# Nanobody variants against a DUF7336 domain-containing protein

The target is a DUF7336 domain-containing protein from Bacillota.

Target sequence: MKIYALYHIYDDIVEEITYKQIKRIGYFKTKEECRDIIKIFKTYVGFRDYPESCFKIFEYEVGKEYWRKEFLP

Starting nanobody, numbered sequentially and not by an antibody scheme: EVQLVESGGGLVQAGGSLRLSCAASGFTFSNYAMYWYRQAPGKQRVVVASIDDDGYTLYSNSVKGRFTISRDNAKNTVYLQMNSLKPEDTAVYYCARTEFSGGQIIEHWGQGTQVTVSS

Backbone model:
């Protein structure tokens, strides 16, 4: 059984040091559900000023933790 | 071992075109989204284009309509066709793959290829 994790990931620079900022938005049954959520979240403060490709979709197979696929919004 | 090797960069006049290539090895290429990032001198690395495993593409607003990302799964290669180049497009261009493994985001990057657009 496969599920899809939706994240928002970008690099942030604080005092000339780069930090990766990672927000987990949720888990969904399909990539299409993730893309529907992205359409909403991309309008929110904290998301709307970043490229849409900062939203990342990882495929997660139940019982396997070593493999994930990334999908676009 | 994941390897990404960019090529096709060079010097071009404004309004010109270049096609970048990224040869991938060490993983099942057809299963992964692929990215082009760029880093201009003194600036942070930013995403300009992405393509997922089913061919869906996204672009930054700064390159939309001018750049086209594509992939050839038989050759394990992702491309960036860059048209109508501007001096502002001058940067090192990187091919990338991102994965989530062991609770961490792991990014795999190539060495980059320099693109210089003269006015």
């Amino acid at each position: 059984m496969k599920i899809y994790a939706l994240y928002h990931i970008y690099d942030d620079i604080v005092e000339e040091i780069t930090y990766k900022q990672i927000k987990r938005i949720g888990y969904f049954k399909t990539k299409e559900e993730c893309r529907d959520i992205i359409k909403i979240f991309k309008t929110y403060v904290g998301f709307r000023d970043y490229p849409e490709s900062c939203f990342k979709i990882f495929e997660y197979e139940v019982g396997k933790e070593y493999w994930r696929k990334e999908f676009l919004p | 071992e994941v390897q990404l090797v960019e090529s096709g960069g060079g010097l071009v006049q404004a309004g010109g075109s270049l096609r970048l290539s990224c040869a991938a090895s060490g993983f099942t290429f057809s299963n992964y989204a692929m990215y082009w990032y760029r880093q201009a001198p003194g600036k942070q690395r930013v995403v300009v284009a992405s393509i997922d495993d089913d061919g869906y593409t996204l672009y930054s607003n700064s390159v939309k309509g001018r750049f086209t990302i594509s992939r050839d799964n038989a050759k394990n290669t992702v491309y960036l066709q860059m048209n109508s180049l501007k001096p502002e497009d001058t940067a090192v261009y990187y091919c990338a793959r991102t994965e989530f493994s062991g609770g961490q985001i792991i990014e795999h990057w190539g060495q980059g290829t320099q693109v210089t657009v003269s006015s």

Every structure and every effect on binding described here is computed, not measured.

## The binder's CDR loops

Step 1 applies D54W/Y56M/T98N to CDR2 and CDR3 of the starting binder. This design, the initial reference, is placed too uncertainly for contacts to be assigned. Predicted binding is reduced. The variant also lacks a reliable pose, so no structural reason can be given.

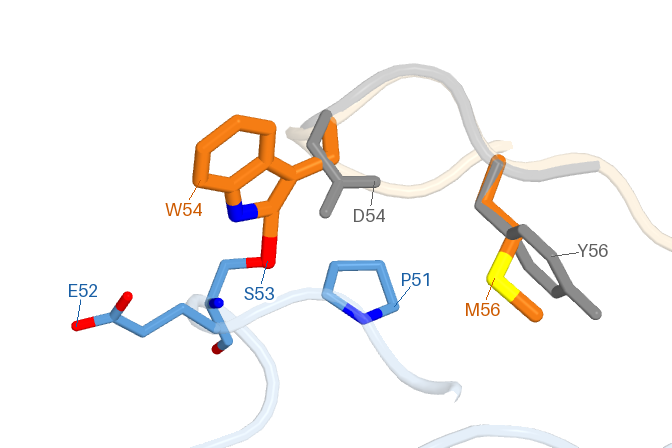
Binder D54W/Y56M near target P51, E52 and S53, with the old binder superposed on the new pose, old side chains gray, new ones orange and target residues blue. These views use one predicted model apiece and draw its polar contacts as dashes; only those that persist from model to model count as bonds in the text.

Step 2, A33D/Y56F, adds a charge to CDR1 and removes a hydroxyl from CDR2, at positions with no assigned partners. The variant is expected to be a weaker binder. Its placement remains uncertain, leaving the decline unexplained.

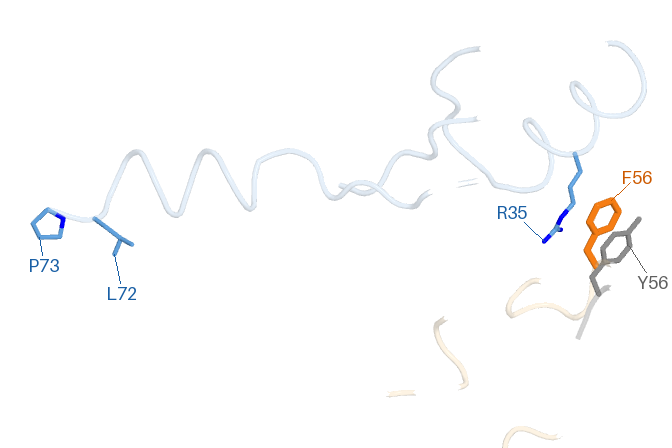
Binder Y56F with target R35, L72 and P73.

Step 3, D54Y/Y56L, replaces the CDR2 aspartate with an aromatic residue and the tyrosine with an aliphatic one, again without known contacts. Predicted binding falls. No dependable pose emerges, and the starting design remains the reference.

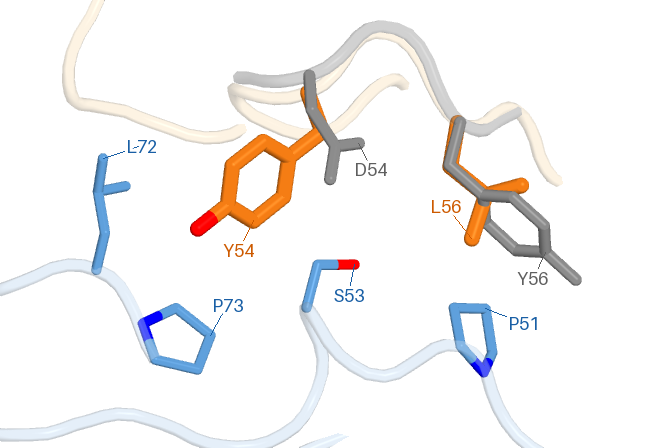
Binder D54Y/Y56L near target P51, S53, L72 and P73, with the old binder superposed on the new pose.

Step 4, F100M/Q104I, changes two CDR3 residues whose partners are likewise undefined. The modelled interface improves greatly, and this variant becomes the reference. In the now well-defined complex, binder M100 rests against target Y7, F58 and Y60, while binder I104 makes no lasting contact. Flexible methionine plausibly suits this aromatic patch, but isoleucine could help by shaping the loop, so neither mutation can take the credit alone.

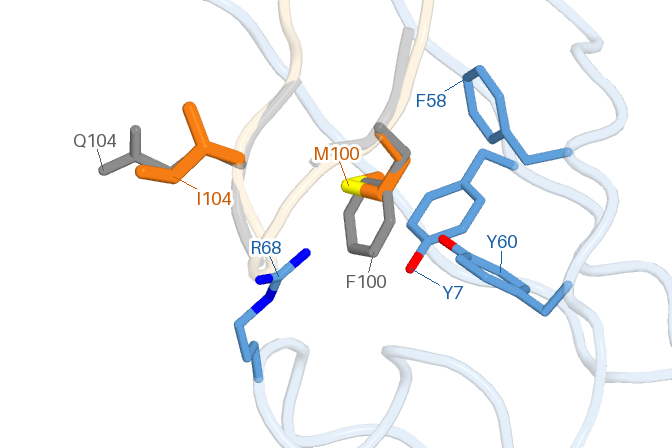
Binder F100M/Q104I with target Y7, F58, Y60 and R68.

## Around target R35, S53 and K56

Step 5 introduces D54R/G102D. In the reference, binder D54 forms a salt bridge with target R35 while lying near the like-charged target E32, and binder G102 has no steady partner. Predicted binding drops sharply, and the pose becomes uncertain. A likely contributor is that an attraction to target R35 turns into repulsion, although losing a flexible glycine may also disturb CDR3.

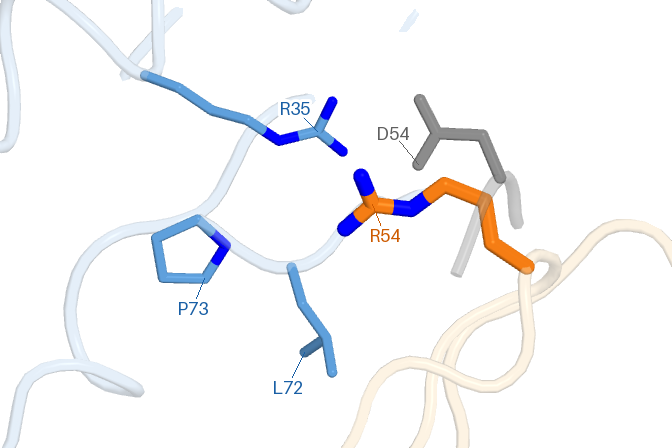
Binder D54R with target R35, L72 and P73.

Step 6, S50N/D54K, alters the same aspartate together with binder S50, which hydrogen-bonds to target S53, partly through backbone atoms. The result is expected to be a much weaker binder and has no reliable placement. Lysine would also present a positive charge to target R35, and asparagine may fit the serine's hydrogen-bond geometry poorly.

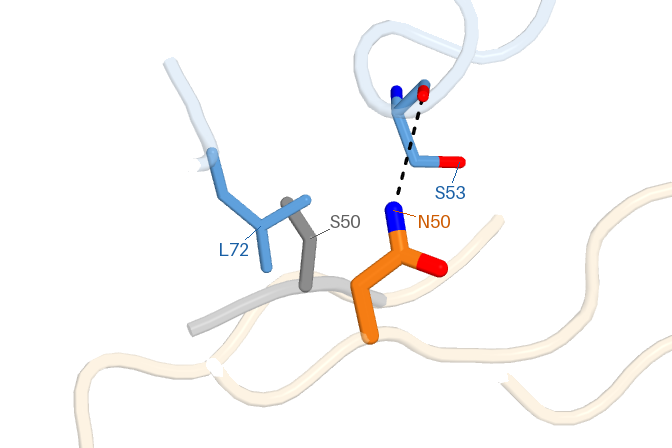
Binder S50N with target S53 and L72.

Step 7 tests Y35F/E99D. Binder Y35 lies against target K56, and binder E99 only grazes target F58. The modelled interface deteriorates severely, leaving no trustworthy pose. The tyrosine hydroxyl may matter beside the lysine, but the reference contacts do not explain so large a response to two conservative mutations.

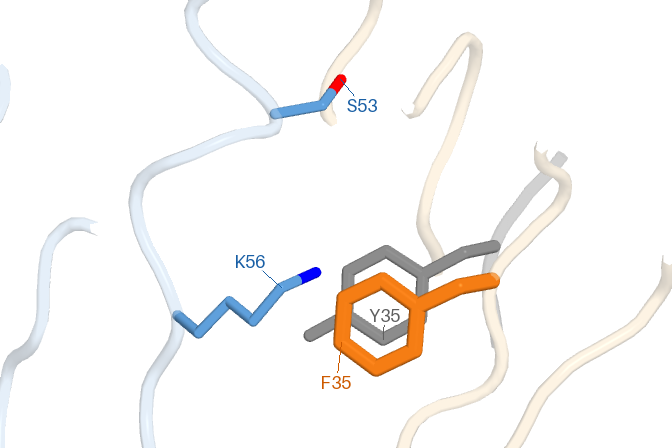
Binder Y35F with target S53 and K56.

Step 8, S50V/D54S/Y56V, changes the binder's serine at target S53 and its aspartate and tyrosine at target R35. Predicted binding is greatly reduced, and the binder can no longer be placed with confidence. The losses may be cumulative: valine has no hydroxyl, serine has no charge, and the second valine offers arginine much less surface than an aromatic ring does.

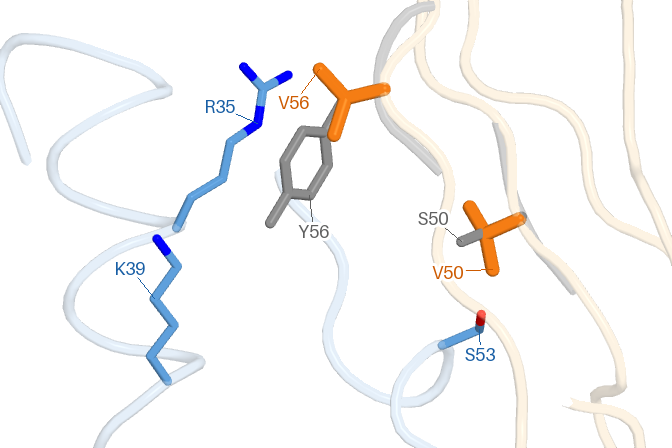
Binder S50V/Y56V near target R35, K39 and S53, with the variant superposed on the earlier design's pose.

## The target's strands and neighbouring helices

Step 9 combines L58I/Y59R/M100F. Binder L58 packs against target E52 and S53, with a backbone hydrogen bond to the latter. Binder Y59 brushes the same pair, and binder M100 occupies the aromatic patch. The modelled interface deteriorates.

Binder I58 keeps the packing but lacks the hydrogen bond, R59 has no stable partner, and F100 still meets the aromatic patch. Elsewhere, binder D52 gains packing against target K31, but binder V47, K64 and I105 lose their interactions with target C54, E52 and K20, respectively. A shifted fit around binder position 58 may be responsible. The pose survives with phenylalanine restored, so it does not strictly require methionine.

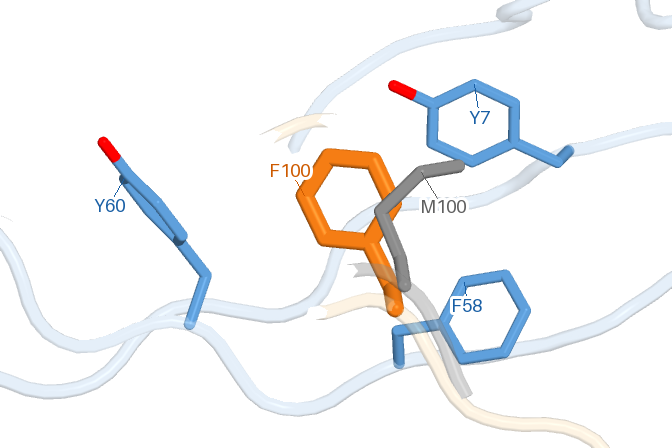
Binder M100F with target Y7, F58 and Y60.

Step 10 makes D52E/I105L. Binder D52 forms salt bridges with target K31 and R35, and binder I105 sits against target I9, K20, I22 and F58. Predicted binding is essentially unchanged, and the reference is retained. The longer glutamate only skims target K31, R35 and I57, while leucine keeps the isoleucine's partners except target F58. Binder M100 gains a backbone hydrogen bond to target Y60, which may offset the lost salt bridges.

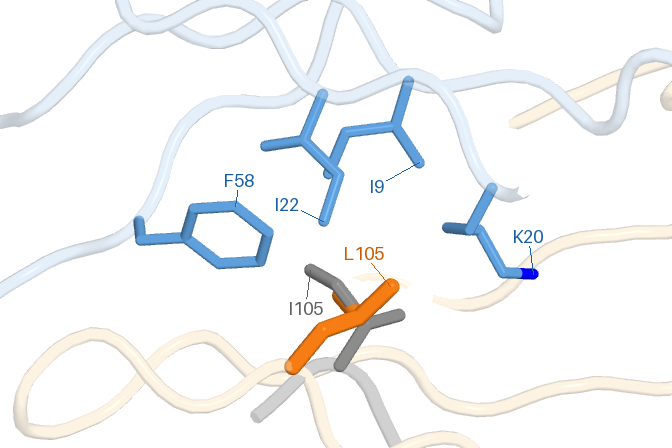
Binder I105L with target I9, K20, I22 and F58.

Step 11, S50H/Y59K/T98W, replaces the serine bonded to target S53, the lightly engaged tyrosine nearby, and a threonine lying against target K56 and F58. A weaker binder is expected. Binder H50 preserves the hydrogen bonds, W98 additionally reaches target I9, and K59 grazes target S53. However, binder D52 loses its salt bridge to target K31, binder L58 stops packing against target S53, and binder I105 trades target K20 for Y7. The bulkier residues may be displacing useful contacts elsewhere.

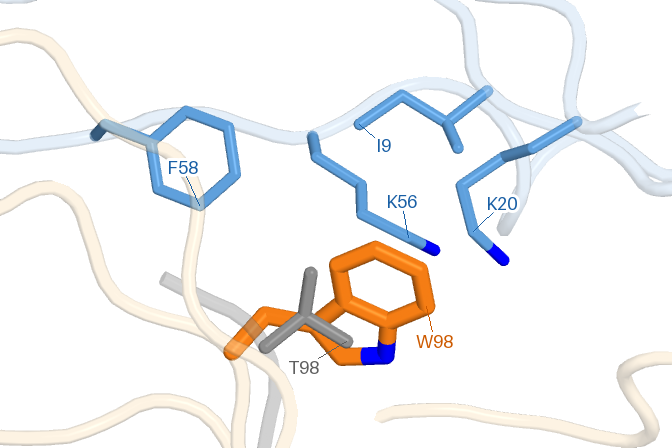
Binder T98W with target I9, K20, K56 and F58.

Step 12 applies S50Q/D52W/G102K to the serine at target S53, the aspartate paired with target K31 and R35, and an unengaged CDR3 glycine. Predicted binding falls steeply, with no dependable pose. Crowding in CDR2 and the loss of negative charge beside basic target residues are plausible causes, though the added lysine may contribute.

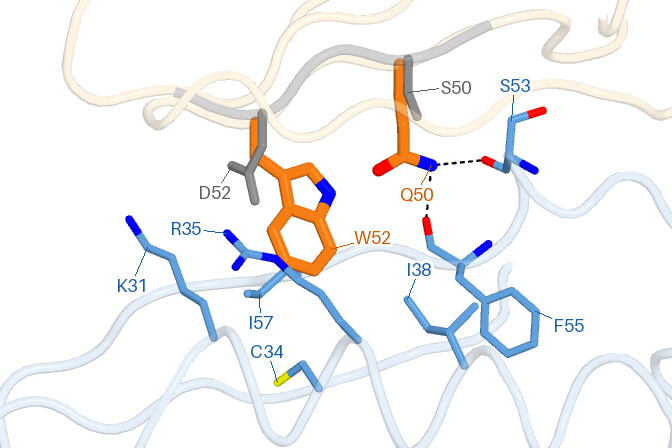
Binder S50Q/D52W with target K31, R35, I38, S53, F55 and I57.

Step 13 introduces D54W/Y56D/T98K. Binder D54 and Y56 both engage target R35, and binder T98 touches target K56 and F58. The modelled interface deteriorates drastically, and new contacts cannot be assigned. Target R35 presumably loses both a charge partner and an aromatic surface, while the new lysine could repel target K56.

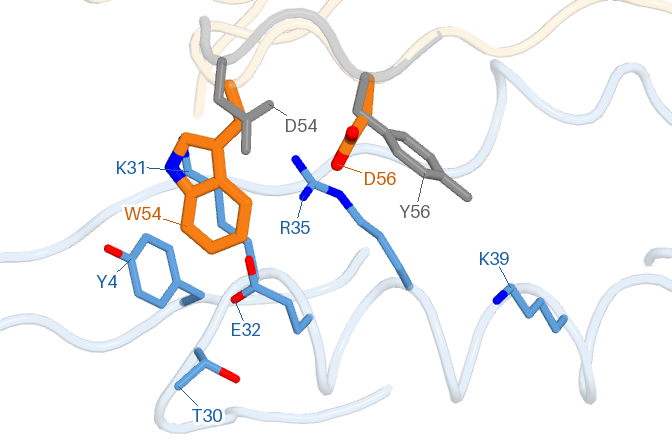
Binder D54W/Y56D near target K31, E32, R35 and K39, with the variant superposed on the earlier design's pose.

Step 14, L58F/Y59N/G103R, changes the two adjacent binder residues at target E52 and S53, plus a glycine without steady contacts. Predicted binding is reduced. The phenylalanine meets target I38 and E52, the asparagine brushes target E52, and the arginine reaches target E70. As in step 9, the backbone hydrogen bond from binder position 58 to target S53 disappears, along with the salt bridge from binder K64 to target E52. The new packing apparently does not compensate.

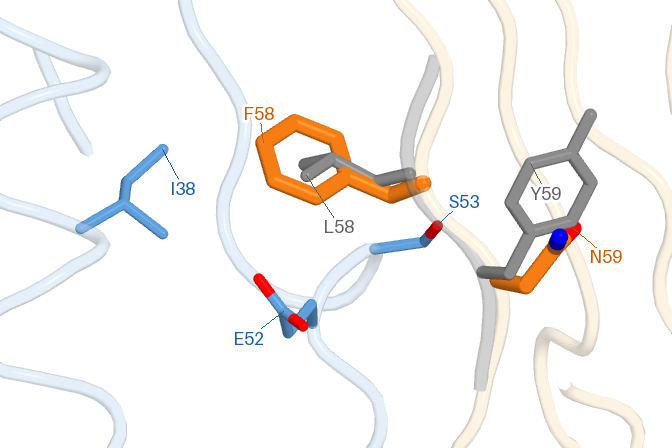
Binder L58F/Y59N with target I38, E52 and S53.

## CDR2, CDR3 and the target's charged residues

Step 15 tests G55D/E99D/I105L. Binder G55 has no regular partner, E99 lightly touches target F58, and binder I105 covers target I9, K20, I22 and F58. The modelled interface improves, and all three mutations pass into the reference.

Binder D55 makes no steady contact, and L105 retains target I9, K20 and I22. Binder M100 exchanges packing against target Y60 for a backbone hydrogen bond to it. Binder D99 and D53 now lie near like charges, target E70 and E59 respectively, so the contacts do not clearly explain the gain. The hydrogen bond, which also accompanies I105L in step 10, may help. That E99D is tolerated here points tentatively to Y35F as the problem in step 7.

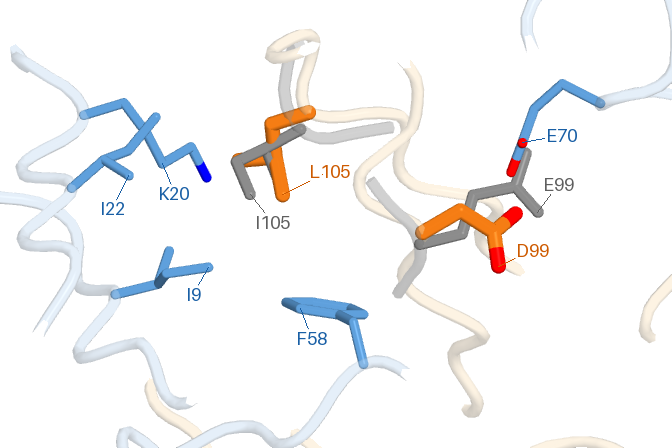
Binder E99D/I105L with target I9, K20, I22, F58 and E70.

Step 16, D52G/L58N, removes the side chain paired with target K31 and R35 and puts a polar residue in place of the leucine at target E52 and S53. The variant is expected to bind more weakly. Glycine makes no lasting contact, and asparagine touches only target E52. Binder S50 also loses its backbone hydrogen bond to target S53, and binder K64 again loses its salt bridge. Loosening both parts of CDR2 together probably accounts for the decline.

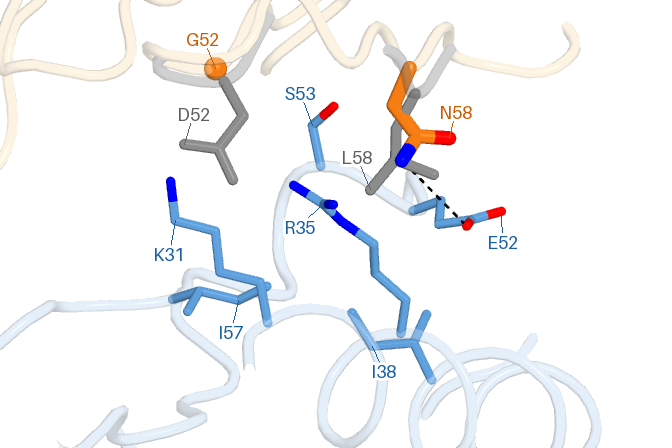
Binder D52G/L58N with target K31, R35, E52 and S53.

Step 17 combines G26M/Y56W/L105E. Binder G26 has no steady contact, Y56 lies against target R35, and binder L105 covers target I9, K20 and I22. Predicted binding declines. Binder M26 stays unengaged, and W56 adds contact with target I38. Binder E105 forms salt bridges with target K20 and K56 but leaves target I22. Binder T98 also loses its packing, and binder R97 its salt bridge to target E70. Stripping water from a carboxylate on this partly hydrophobic surface may cost more than the new ion pairs return.

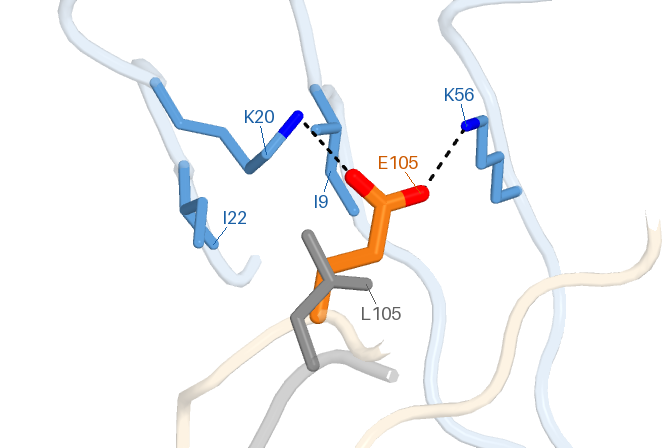
Binder L105E with target I9, K20, I22 and K56.

Step 18 makes T98E/S101I. Binder T98 rests against target K56 and F58, while binder S101 skims target Y60 and Y66. This variant is expected to be a stronger binder and becomes the reference. Binder E98 both packs against target K56 and forms a salt bridge with it, whereas binder I101 only brushes target Y66 and K69. Target E70 loses its salt bridge with binder R97 but also its unfavourable proximity to binder D99. The new ion pair is the likeliest benefit, although it is not tested alone.

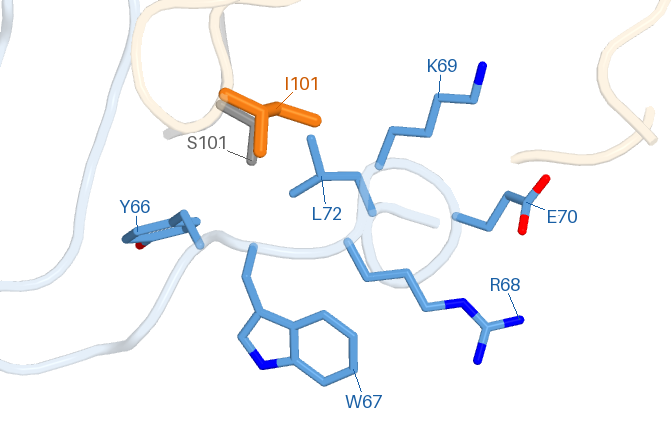
Binder S101I with target Y66, W67, R68, K69 and E70.

Step 19, E98A/M100I/I101E, replaces the glutamate paired with target K56, the methionine at target Y7, F58 and Y60, and the isoleucine near target Y66 and K69. Predicted binding is sharply reduced, and the mutations are not kept. Binder A98 touches target F58 instead of K56, binder I100 preserves the methionine's contacts, and binder E101 grazes target F71. Losing the salt bridge is the most evident cause and agrees with step 18, though the other mutations may add to the effect.

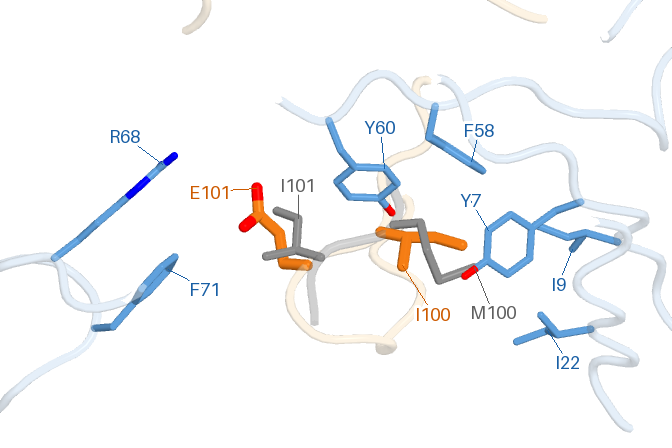
Binder M100I/I101E with target Y7, F58, Y60 and F71.

## The whole interface

The best design in the series is that of step 18, which differs from the start by G55D/T98E/E99D/F100M/S101I/Q104I/I105L. Its interface is modelled with confidence, and it is expected to be a much stronger binder than the starting design.

Final sequence: EVQLVESGGGLVQAGGSLRLSCAASGFTFSNYAMYWYRQAPGKQRVVVASIDDDDYTLYSNSVKGRFTISRDNAKNTVYLQMNSLKPEDTAVYYCAREDMIGGILIEHWGQGTQVTVSS

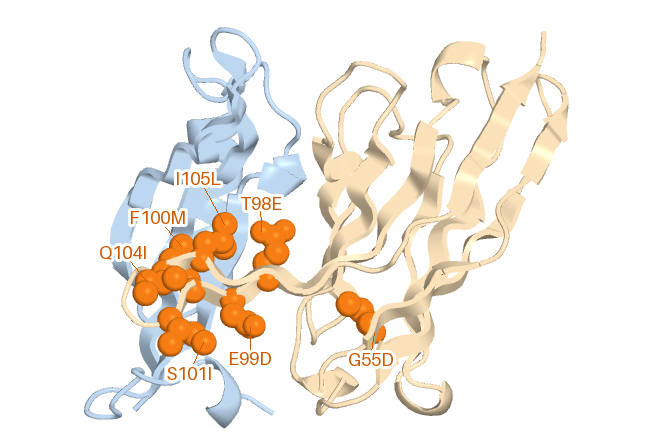
The final complex, with the target pale blue, the binder pale orange and side chains that differ from the start as orange spheres.

Along the target's strands, the predictions favour hydrophobic CDR3 residues flanked by acidic ones. Binder M100 covers target Y7 and F58 and makes a backbone hydrogen bond to target Y60, while binder L105, where isoleucine also fits, covers target I9, K20 and I22. Binder E98 and E107 pair with target K56 and K20, respectively. Target K56 is further held by packing from binder Y35 and a hydrogen bond from binder Y37.

In CDR2, the predictions favour aspartates at binder positions 52 to 54, facing target K31 and R35, with binder Y56 against the arginine. A small hydrogen-bonding residue at binder position 50 and leucine at 58 suit the region around target S53. The framework contributes too: binder K64 pairs with target E52, binder V47 and S60 meet target P51, and binder Q44 touches target I13.

Because every step changes several residues, advice on any one position is an inference. The predictions disfavour replacing binder D54, putting positive charge opposite the target's basic residues, adding bulk at binder positions 50 and 52, or exchanging binder Y35, Y56 or L58. They also disfavour removing the acid at binder position 98 or introducing one at 105. Variants that gain contacts can still have weaker predicted binding when established packing and hydrogen bonds are disturbed.